Mutating a minibinder against a DUF6916 protein

The starting design is a 77-residue minibinder that lays its second and third helices against the strands of a DUF6916 domain-containing protein from Xanthomonadales. Nothing here is measured in a lab: all structures are predicted, and each outcome is judged from the computed interface.

Target, possibly one domain of the protein: MGETAVPEFSLALFEPLLGQVFRIGDGPQAVDARLVEANNLREAQGMGRLSRQFSLLWLGPHEANLAQGIYRVSHPSLPPLELFLVCLGPVAEGMRYEAVFT

Starting binder: QSVYEVLRERLERIARNNPRVASLAHQFIARAEYLLDRLERARAAGSRGGRAEARELERDLERLYDSMRAFIREFGQ

Predicted starting complex, target first:
């Protein structure tokens, strides 16, 4: 066993959950949001560092506007996660939230 | 040493010293690397659109660095 932290998430973990609803938050401001994209970002990578970067995009209610921050994110098929989410703003279908991973 | 390099060094130290939050520290690093790669590409394009995107990415990085500093303040030395 190595002494360093191990990457916690992979794209393969989330791809089967595309289209499914996650809960973002655990208090009165919690929202339900649908996972709508799971993207491999490796091809945008530049300089000499190997990366397994990927992104997840959720679509939530239009009226919710969660500030950038750390949220508990849950789904019945996963243990609870803590994710740093950024709001990318609204589209016609709702409000977009993104997480990025290595 | 750049602002990001200082922050990354601190985040990696937190990840080593505080395994419970290591995933979050690495998520901050992942987003920074993603934004910096996009910024490099936007600047390299040399177009009006590329410069506009670069300015937006610079603002995004400032907000991210503020979030990193808050996290470091809570879990760092």
């Amino acid at each position: 066993m190595g002494e360093t932290a191990v990457p916690e998430f992979s794209l393969a973990l989330f791809e089967p959950l595309l289209g499914q609803v996650f809960r973002i938050g655990d208090g009165p401001q919690a929202v339900d949001a649908r996972l709508v994209e799971a993207n491999n970002l490796r091809e945008a990578q530049g300089m000499g560092r190997l990366s397994r970067q990927f992104s997840l995009l959720w679509l939530g209610p239009h009226e919710a506007n969660l500030a950038q921050g750390i949220y508990r994110v849950s789904h019945p098929s996963l243990p609870p996660l803590e994710l740093f989410l950024v709001c990318l703003g609204p589209v016609a279908e709702g409000m977009r939230y993104e997480a990025v991973f290595t | 040493q750049s602002v990001y390099e200082v922050l990354r060094e601190r985040l990696e130290r937190i990840a080593r010293n505080n395994p419970r939050v290591a995933s979050l520290a690495h998520q901050f690093i992942a987003r920074a690397e993603y934004l910096l790669d996009r910024l490099e590409r936007a600047r390299a394009a040399g177009s009006r659109g590329g410069r506009a995107e670069a300015r937006e990415l610079e603002r995004d990085l400032e907000r991210l660095y503020d979030s990193m500093r808050a996290f470091i303040r809570e879990f760092g030395q």

On helix 2, the binder's L24, F28, A30 and Y34 cover a hydrophobic stretch of the target that includes I70, L83, F84, V100 and L41. Binder Q27 hydrogen-bonds to the target backbone, and binder R31 forms a salt bridge with target E98. From helix 3, L64 and S67 also meet target F84. Each trial mutates the best design so far, called the reference, and is compared with it. Mutations always refer to the binder.

Trial 1 is H26V/E33S/L64N. Relative to the reference, predicted affinity is greatly lowered. The variant cannot be placed reliably, so its contacts are unknown. Of the three original residues, all helical, only L64 made a substantial contact, against target F84. A polar asparagine plausibly suits that aromatic ring less well, though the mutations cannot be separated.

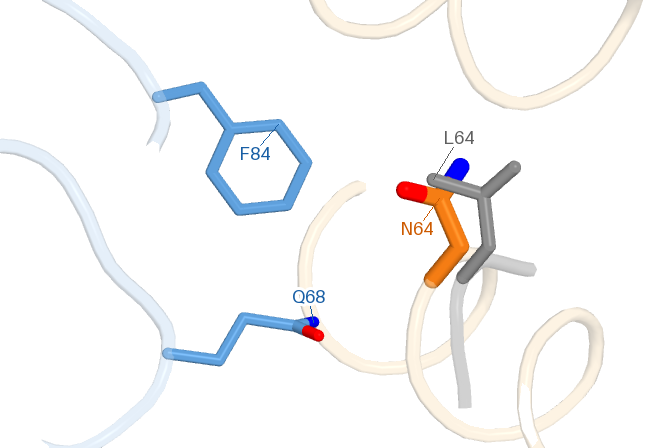
L64N near target Q68 and F84, with the old side chain in gray, the new one in orange and target residues in blue. Only one of the repeated predictions is pictured each time, with dashes for its possible hydrogen bonds; some don't hold up in repeat predictions, and the text doesn't count them.

In trial 2, F28L/R31L/R41K sharply decreases predicted affinity. No dependable binding mode emerges. F28 lay against target I70 and F84, and leucine offers less surface. At position 31, leucine can supply neither the salt bridge to target E98 nor a side-chain hydrogen bond to its backbone. R41 only grazed the target.

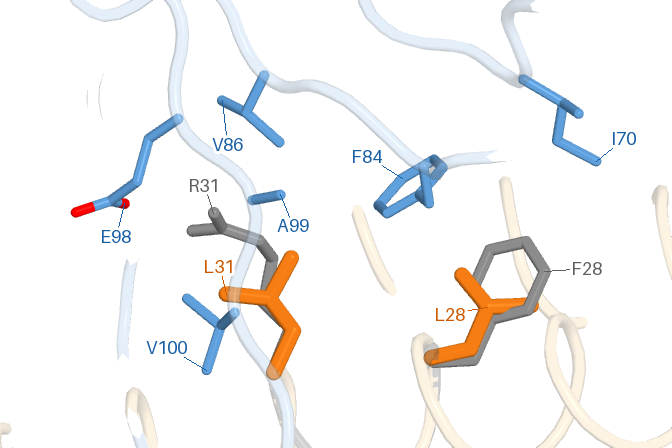
F28L and R31L, overlaid on the earlier design's pose, near target I70, F84, V86 and E98.

For trial 3, modeling suggests that with E56R/D60L the binder gains affinity. Neither helix 3 position holds a persistent target contact before or after, so contacts do not explain the gain. Leucine favors a helix more than aspartate does, which may help. Both mutations enter the reference.

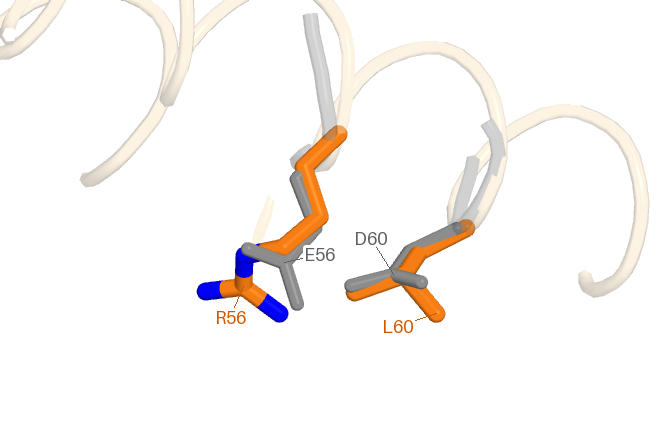
E56R and D60L, with no target residue close enough to draw.

Trial 4, R31Q/E33Q, is a large predicted setback. Q31 still hydrogen-bonds to target E98, but without a salt bridge. In the reference, binder E33 pairs with target R49, whereas Q33 hydrogen-bonds to target Q53 instead. Two charge pairs thus disappear together, along with the bond from binder S67 to target Q68.

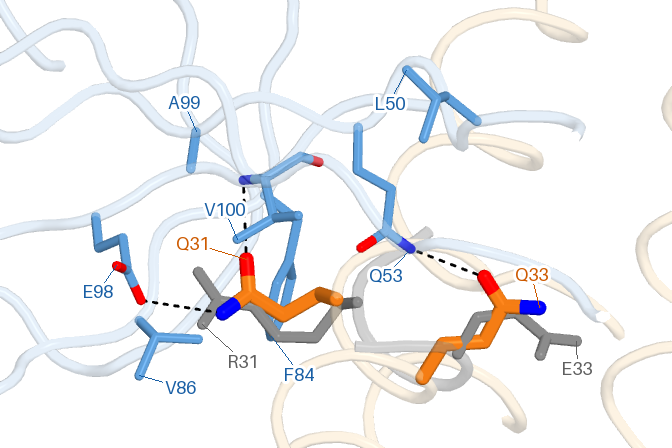
R31Q and E33Q near target Q53, V86, E98 and V100.

Trial 5 sets L64R/F71E against the reference and is predicted to be much weaker. Its position on the target is uncertain. Both mutations put charges on helix 3 where hydrophobic residues faced target F84 and, more distantly, I70. Burying charge against such a surface is usually costly.

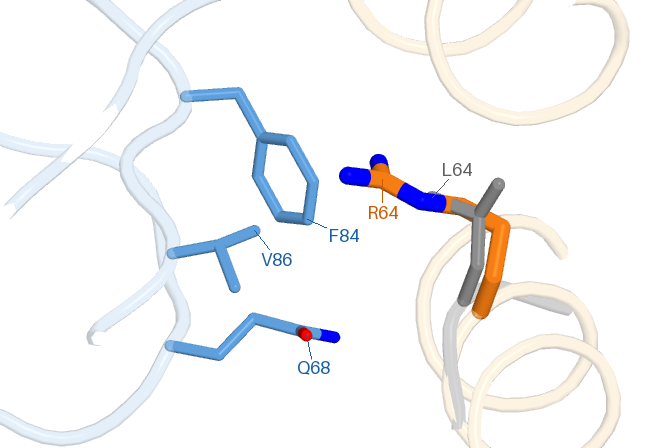
L64R, overlaid on the earlier design's pose, near target Q68, F84 and V86.

Consider trial 6, R31H/L64G/F71L. Predicted affinity is lowered. H31 rests on target F84, V86 and V100 but makes neither of arginine's bonds to E98. G64, with no side chain, hardly reaches target F84, and L71 loses a faint contact with I70. The binder's E33 salt bridge and S67 hydrogen bond also go, so several losses may add up.

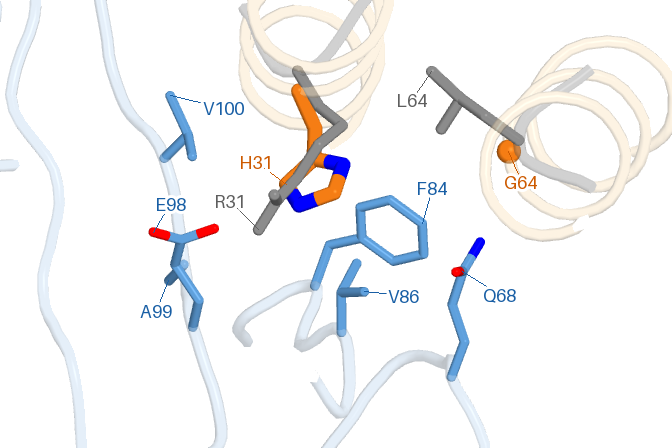
R31H and L64G near target Q68, F84, V86 and E98.

In trial 7, R31Q/D37E/R63E increases predicted affinity. Q31 lies against target F84, V86 and V100 and keeps the hydrogen bond to the E98 backbone. Binder R38 takes over the salt bridge to that glutamate, and binder Y34 now leans on it too. E37 and E63 make little or no contact. R31Q also appeared in trial 4, so that loss may owe more to E33Q, or the new companions may compensate here. All three mutations are carried forward.

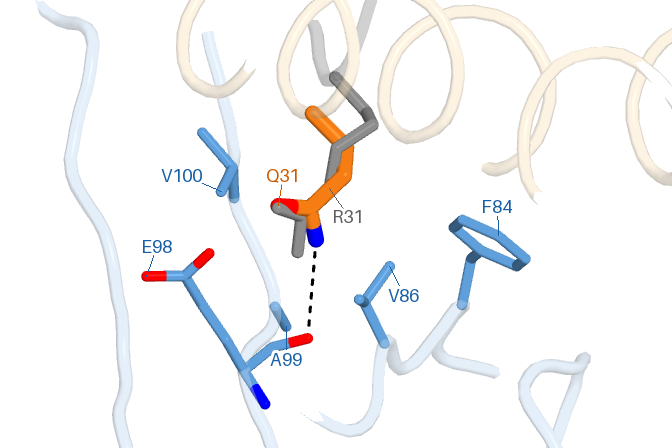
R31Q near target F84, V86, E98 and V100.

With R20M/L24N/L64M, in trial 8, the modeled binder loses much of its affinity. No reliable complex is obtained. R20 sits in a loop without lasting target contact, but L24 nestled against target I70, E82 and L83, a largely nonpolar spot that probably suits asparagine poorly. M64 keeps a hydrophobic side chain at the position facing target F84, and its own effect is unknown.

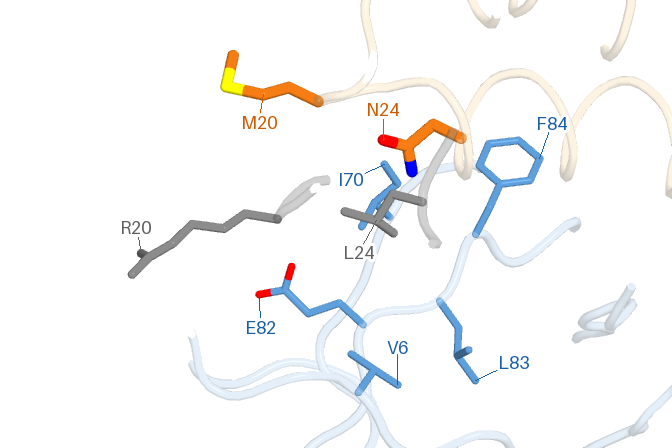
L24N and R20M, with target V6, I70, E82, L83 and F84.

Trial 9, L24V/A30S/Q31K, amounts to a major predicted setback. The new contacts cannot be read, because the placement is unreliable. All three helix 2 residues were in the interface: valine shortens the reach toward target I70, serine brings a hydroxyl toward V100 and F101, and lysine puts a charge where glutamine lay over F84 and V86.

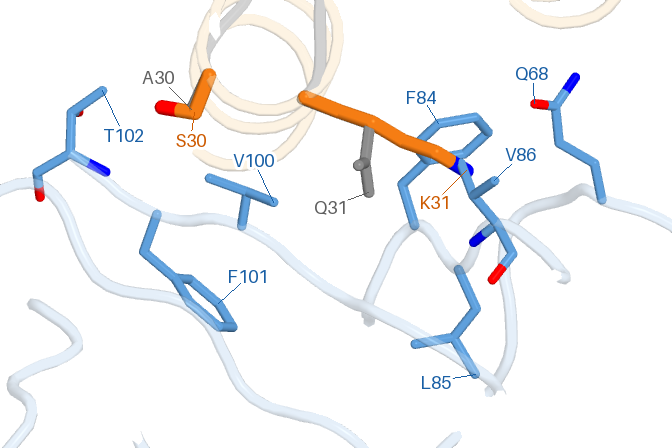
Q31K and A30S, overlaid on the earlier design's pose, near target F84, V86, V100 and F101.

In trial 10, L60R/S67D and the reference are predicted to be about equivalent. D67 does what serine did, hydrogen-bonding to target Q68 and resting on F84, while R60 stays at the fringe of the interface. Binder Q31 and R38 lose their bonds to target E98 without evident cost, so these may not be essential. The reference is unchanged.

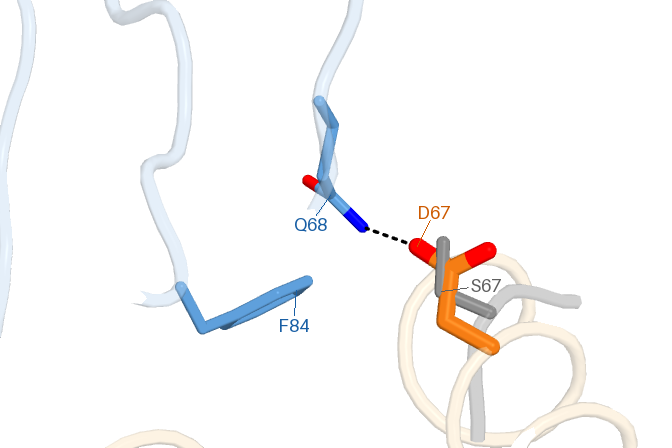
S67D near target Q68 and F84.

Trial 11 brings Q27K/R38K/E63S. Predicted affinity falls steeply. The model finds no convincing placement. Q27 hydrogen-bonded to the backbone of target E82 and F84. Its amide can both donate and accept such bonds, whereas lysine can only donate, which makes Q27K a plausible culprit. However, the R38 salt bridge to target E98 is altered too, as is the marginal E63.

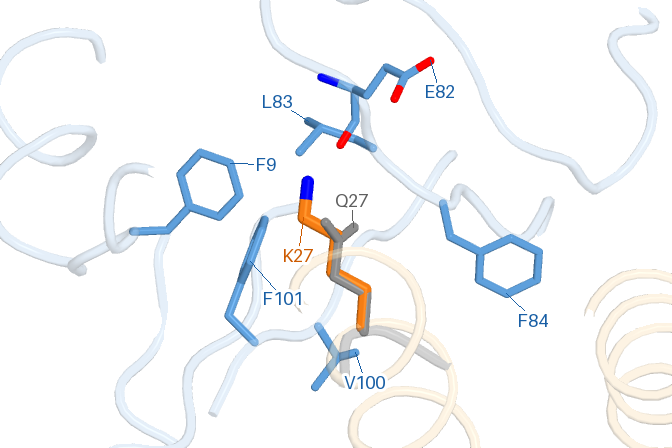
Q27K, overlaid on the earlier design's pose, near target E82, L83, F84 and F101.

In trial 12, the V3I/L11M/E53A change increases predicted affinity. Positions 3 and 11 are on helix 1 and position 53 is on helix 3, and none engages the target consistently before or after. Contacts offer no explanation, though an effect on the binder's own fold is possible. This variant becomes the reference.

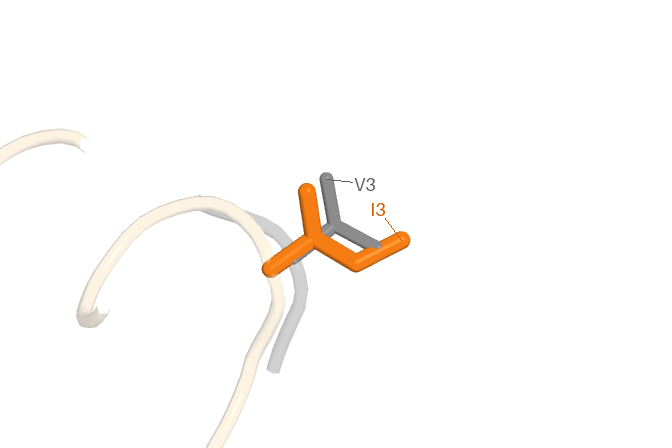
V3I, with no target residue near enough to be shown.

For trial 13, modeling suggests that L24S/H26L/E63I costs the binder a great deal of affinity. S24 hydrogen-bonds to the backbone of target E82 but gives up leucine's contacts with I70 and L83. L26 only brushes the target, while I63 gains contact with its Q68 and F84. The binder shifts, and its Q27 and Q31 each lose a backbone hydrogen bond. The new contacts apparently cannot replace the old ones.

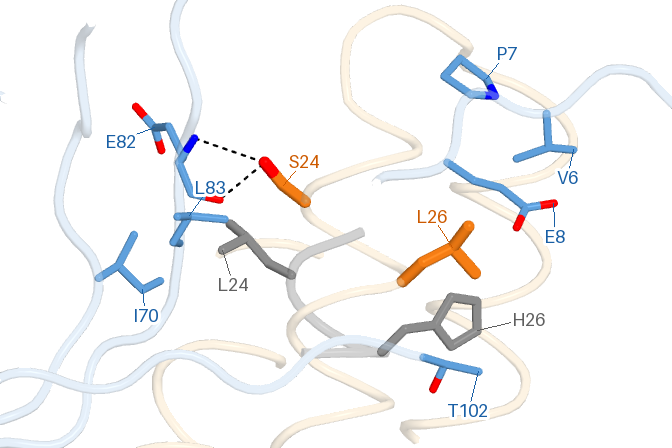
L24S and H26L, with target V6, P7, I70, E82 and L83.

Trial 14, Q31V/L64Q, is a severe predicted setback. The binding mode is left unresolved. The pair makes a polar residue nonpolar and a nonpolar one polar: valine's side chain cannot hydrogen-bond to the backbone of target E98, and glutamine replaces the leucine against F84. Either could be responsible.

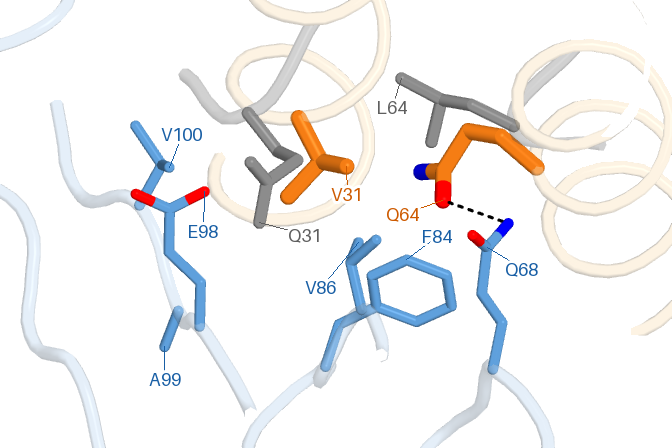
Q31V and L64Q near target Q68, F84, V86 and E98.

Trial 15, A30G/Q31W/E33D, is computed to be far weaker than the reference. W31 spreads across target F84, V86 and E98 through V100, and hydrogen-bonds to the F84 backbone. But G30 loses alanine's fit against target V100 and F101, the shorter D33 no longer pairs with R49, and binder R38 loses its salt bridge. Broad contact at one position does not ensure a better interface.

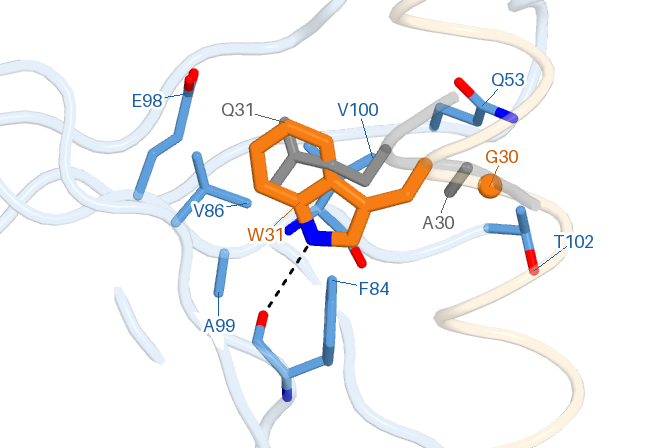
Q31W and A30G near target F84, V86, E98 and V100.

Consider A30R/L60M/E63L, trial 16. Expected affinity is greatly lowered. This variant has no trustworthy placement. A30 sat close against target V100 and F101, where a long, charged arginine may not fit. L60, which in this reference contacts target V86, changes more conservatively, and E63 only skimmed Q68.

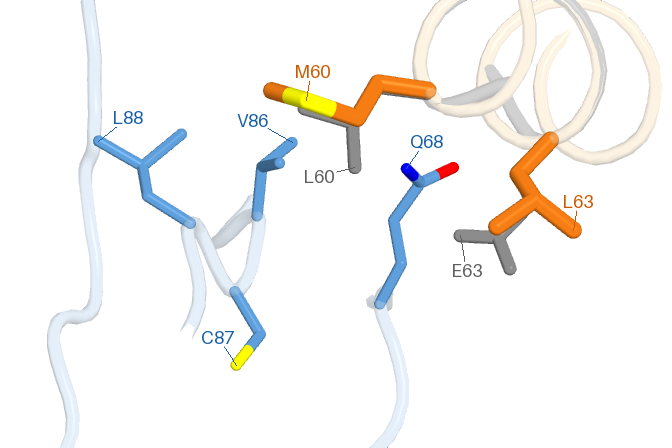
L60M and E63L, overlaid on the earlier design's pose, near target Q68, V86, C87 and L88.

In trial 17, S23G/E33D/L64I decreases predicted affinity. I64 keeps the contact with target F84 and adds V86, while a backbone hydrogen bond to Q68 passes from binder position 64 to 63. D33 touches target R49 but again forms no salt bridge, suggesting that glutamate's extra length matters. G23 drops a faint contact with target F9 and may loosen helix 2.

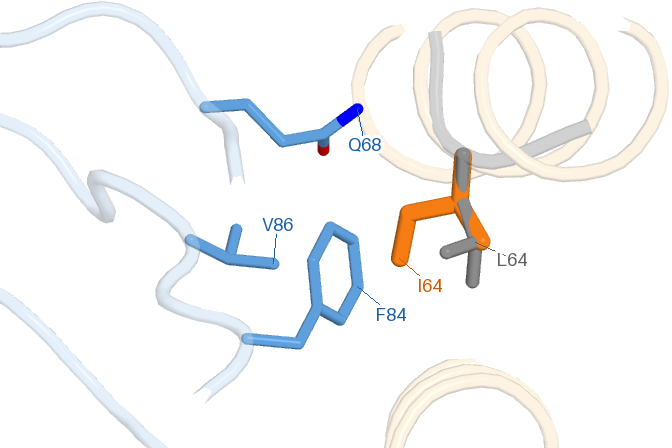
L64I near target Q68, F84 and V86.

The best design overall is that of trial 12. It carries V3I/L11M/R31Q/D37E/E53A/E56R/D60L/R63E, has a confidently modeled interface, and is predicted to bind far better than the start.

Final binder: QSIYEVLRERMERIARNNPRVASLAHQFIAQAEYLLERLERARAAGSRGGRAAARRLERLLEELYDSMRAFIREFGQ

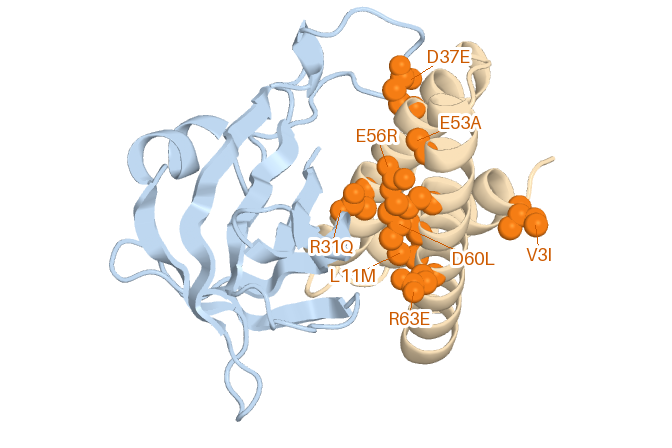
The final complex, with the target in pale blue, the binder in pale orange and side chains that differ from the start as orange spheres.

Because mutations came in groups, the lessons for single positions are inferences. The predictions favor hydrophobic cover for the target's I70, L83 and F84, supplied by binder L24, F28 and L64, with L60, F71 and Y34 extending it to target V86, I70 and L41. They favor a small alanine at position 30 against target V100 and F101, and glutamines at 27 and 31 that hydrogen-bond to the target's strand backbone. Around this patch, binder E33 pairs with target R49, binder R38 pairs with target E98, and either serine or aspartate at 67 can bond to target Q68.

The predictions argue against smaller or polar residues at 24, polar or charged ones at 64, glycine or bulk at 30, and shortening or neutralizing E33. Every variant that altered 24, 27, 28, 30, 33 or 64 fares worse in the models. Apart from the set containing R31Q, the predicted gains come from positions with no lasting target contact at the time, which favors preserving the central interface and varying its surroundings.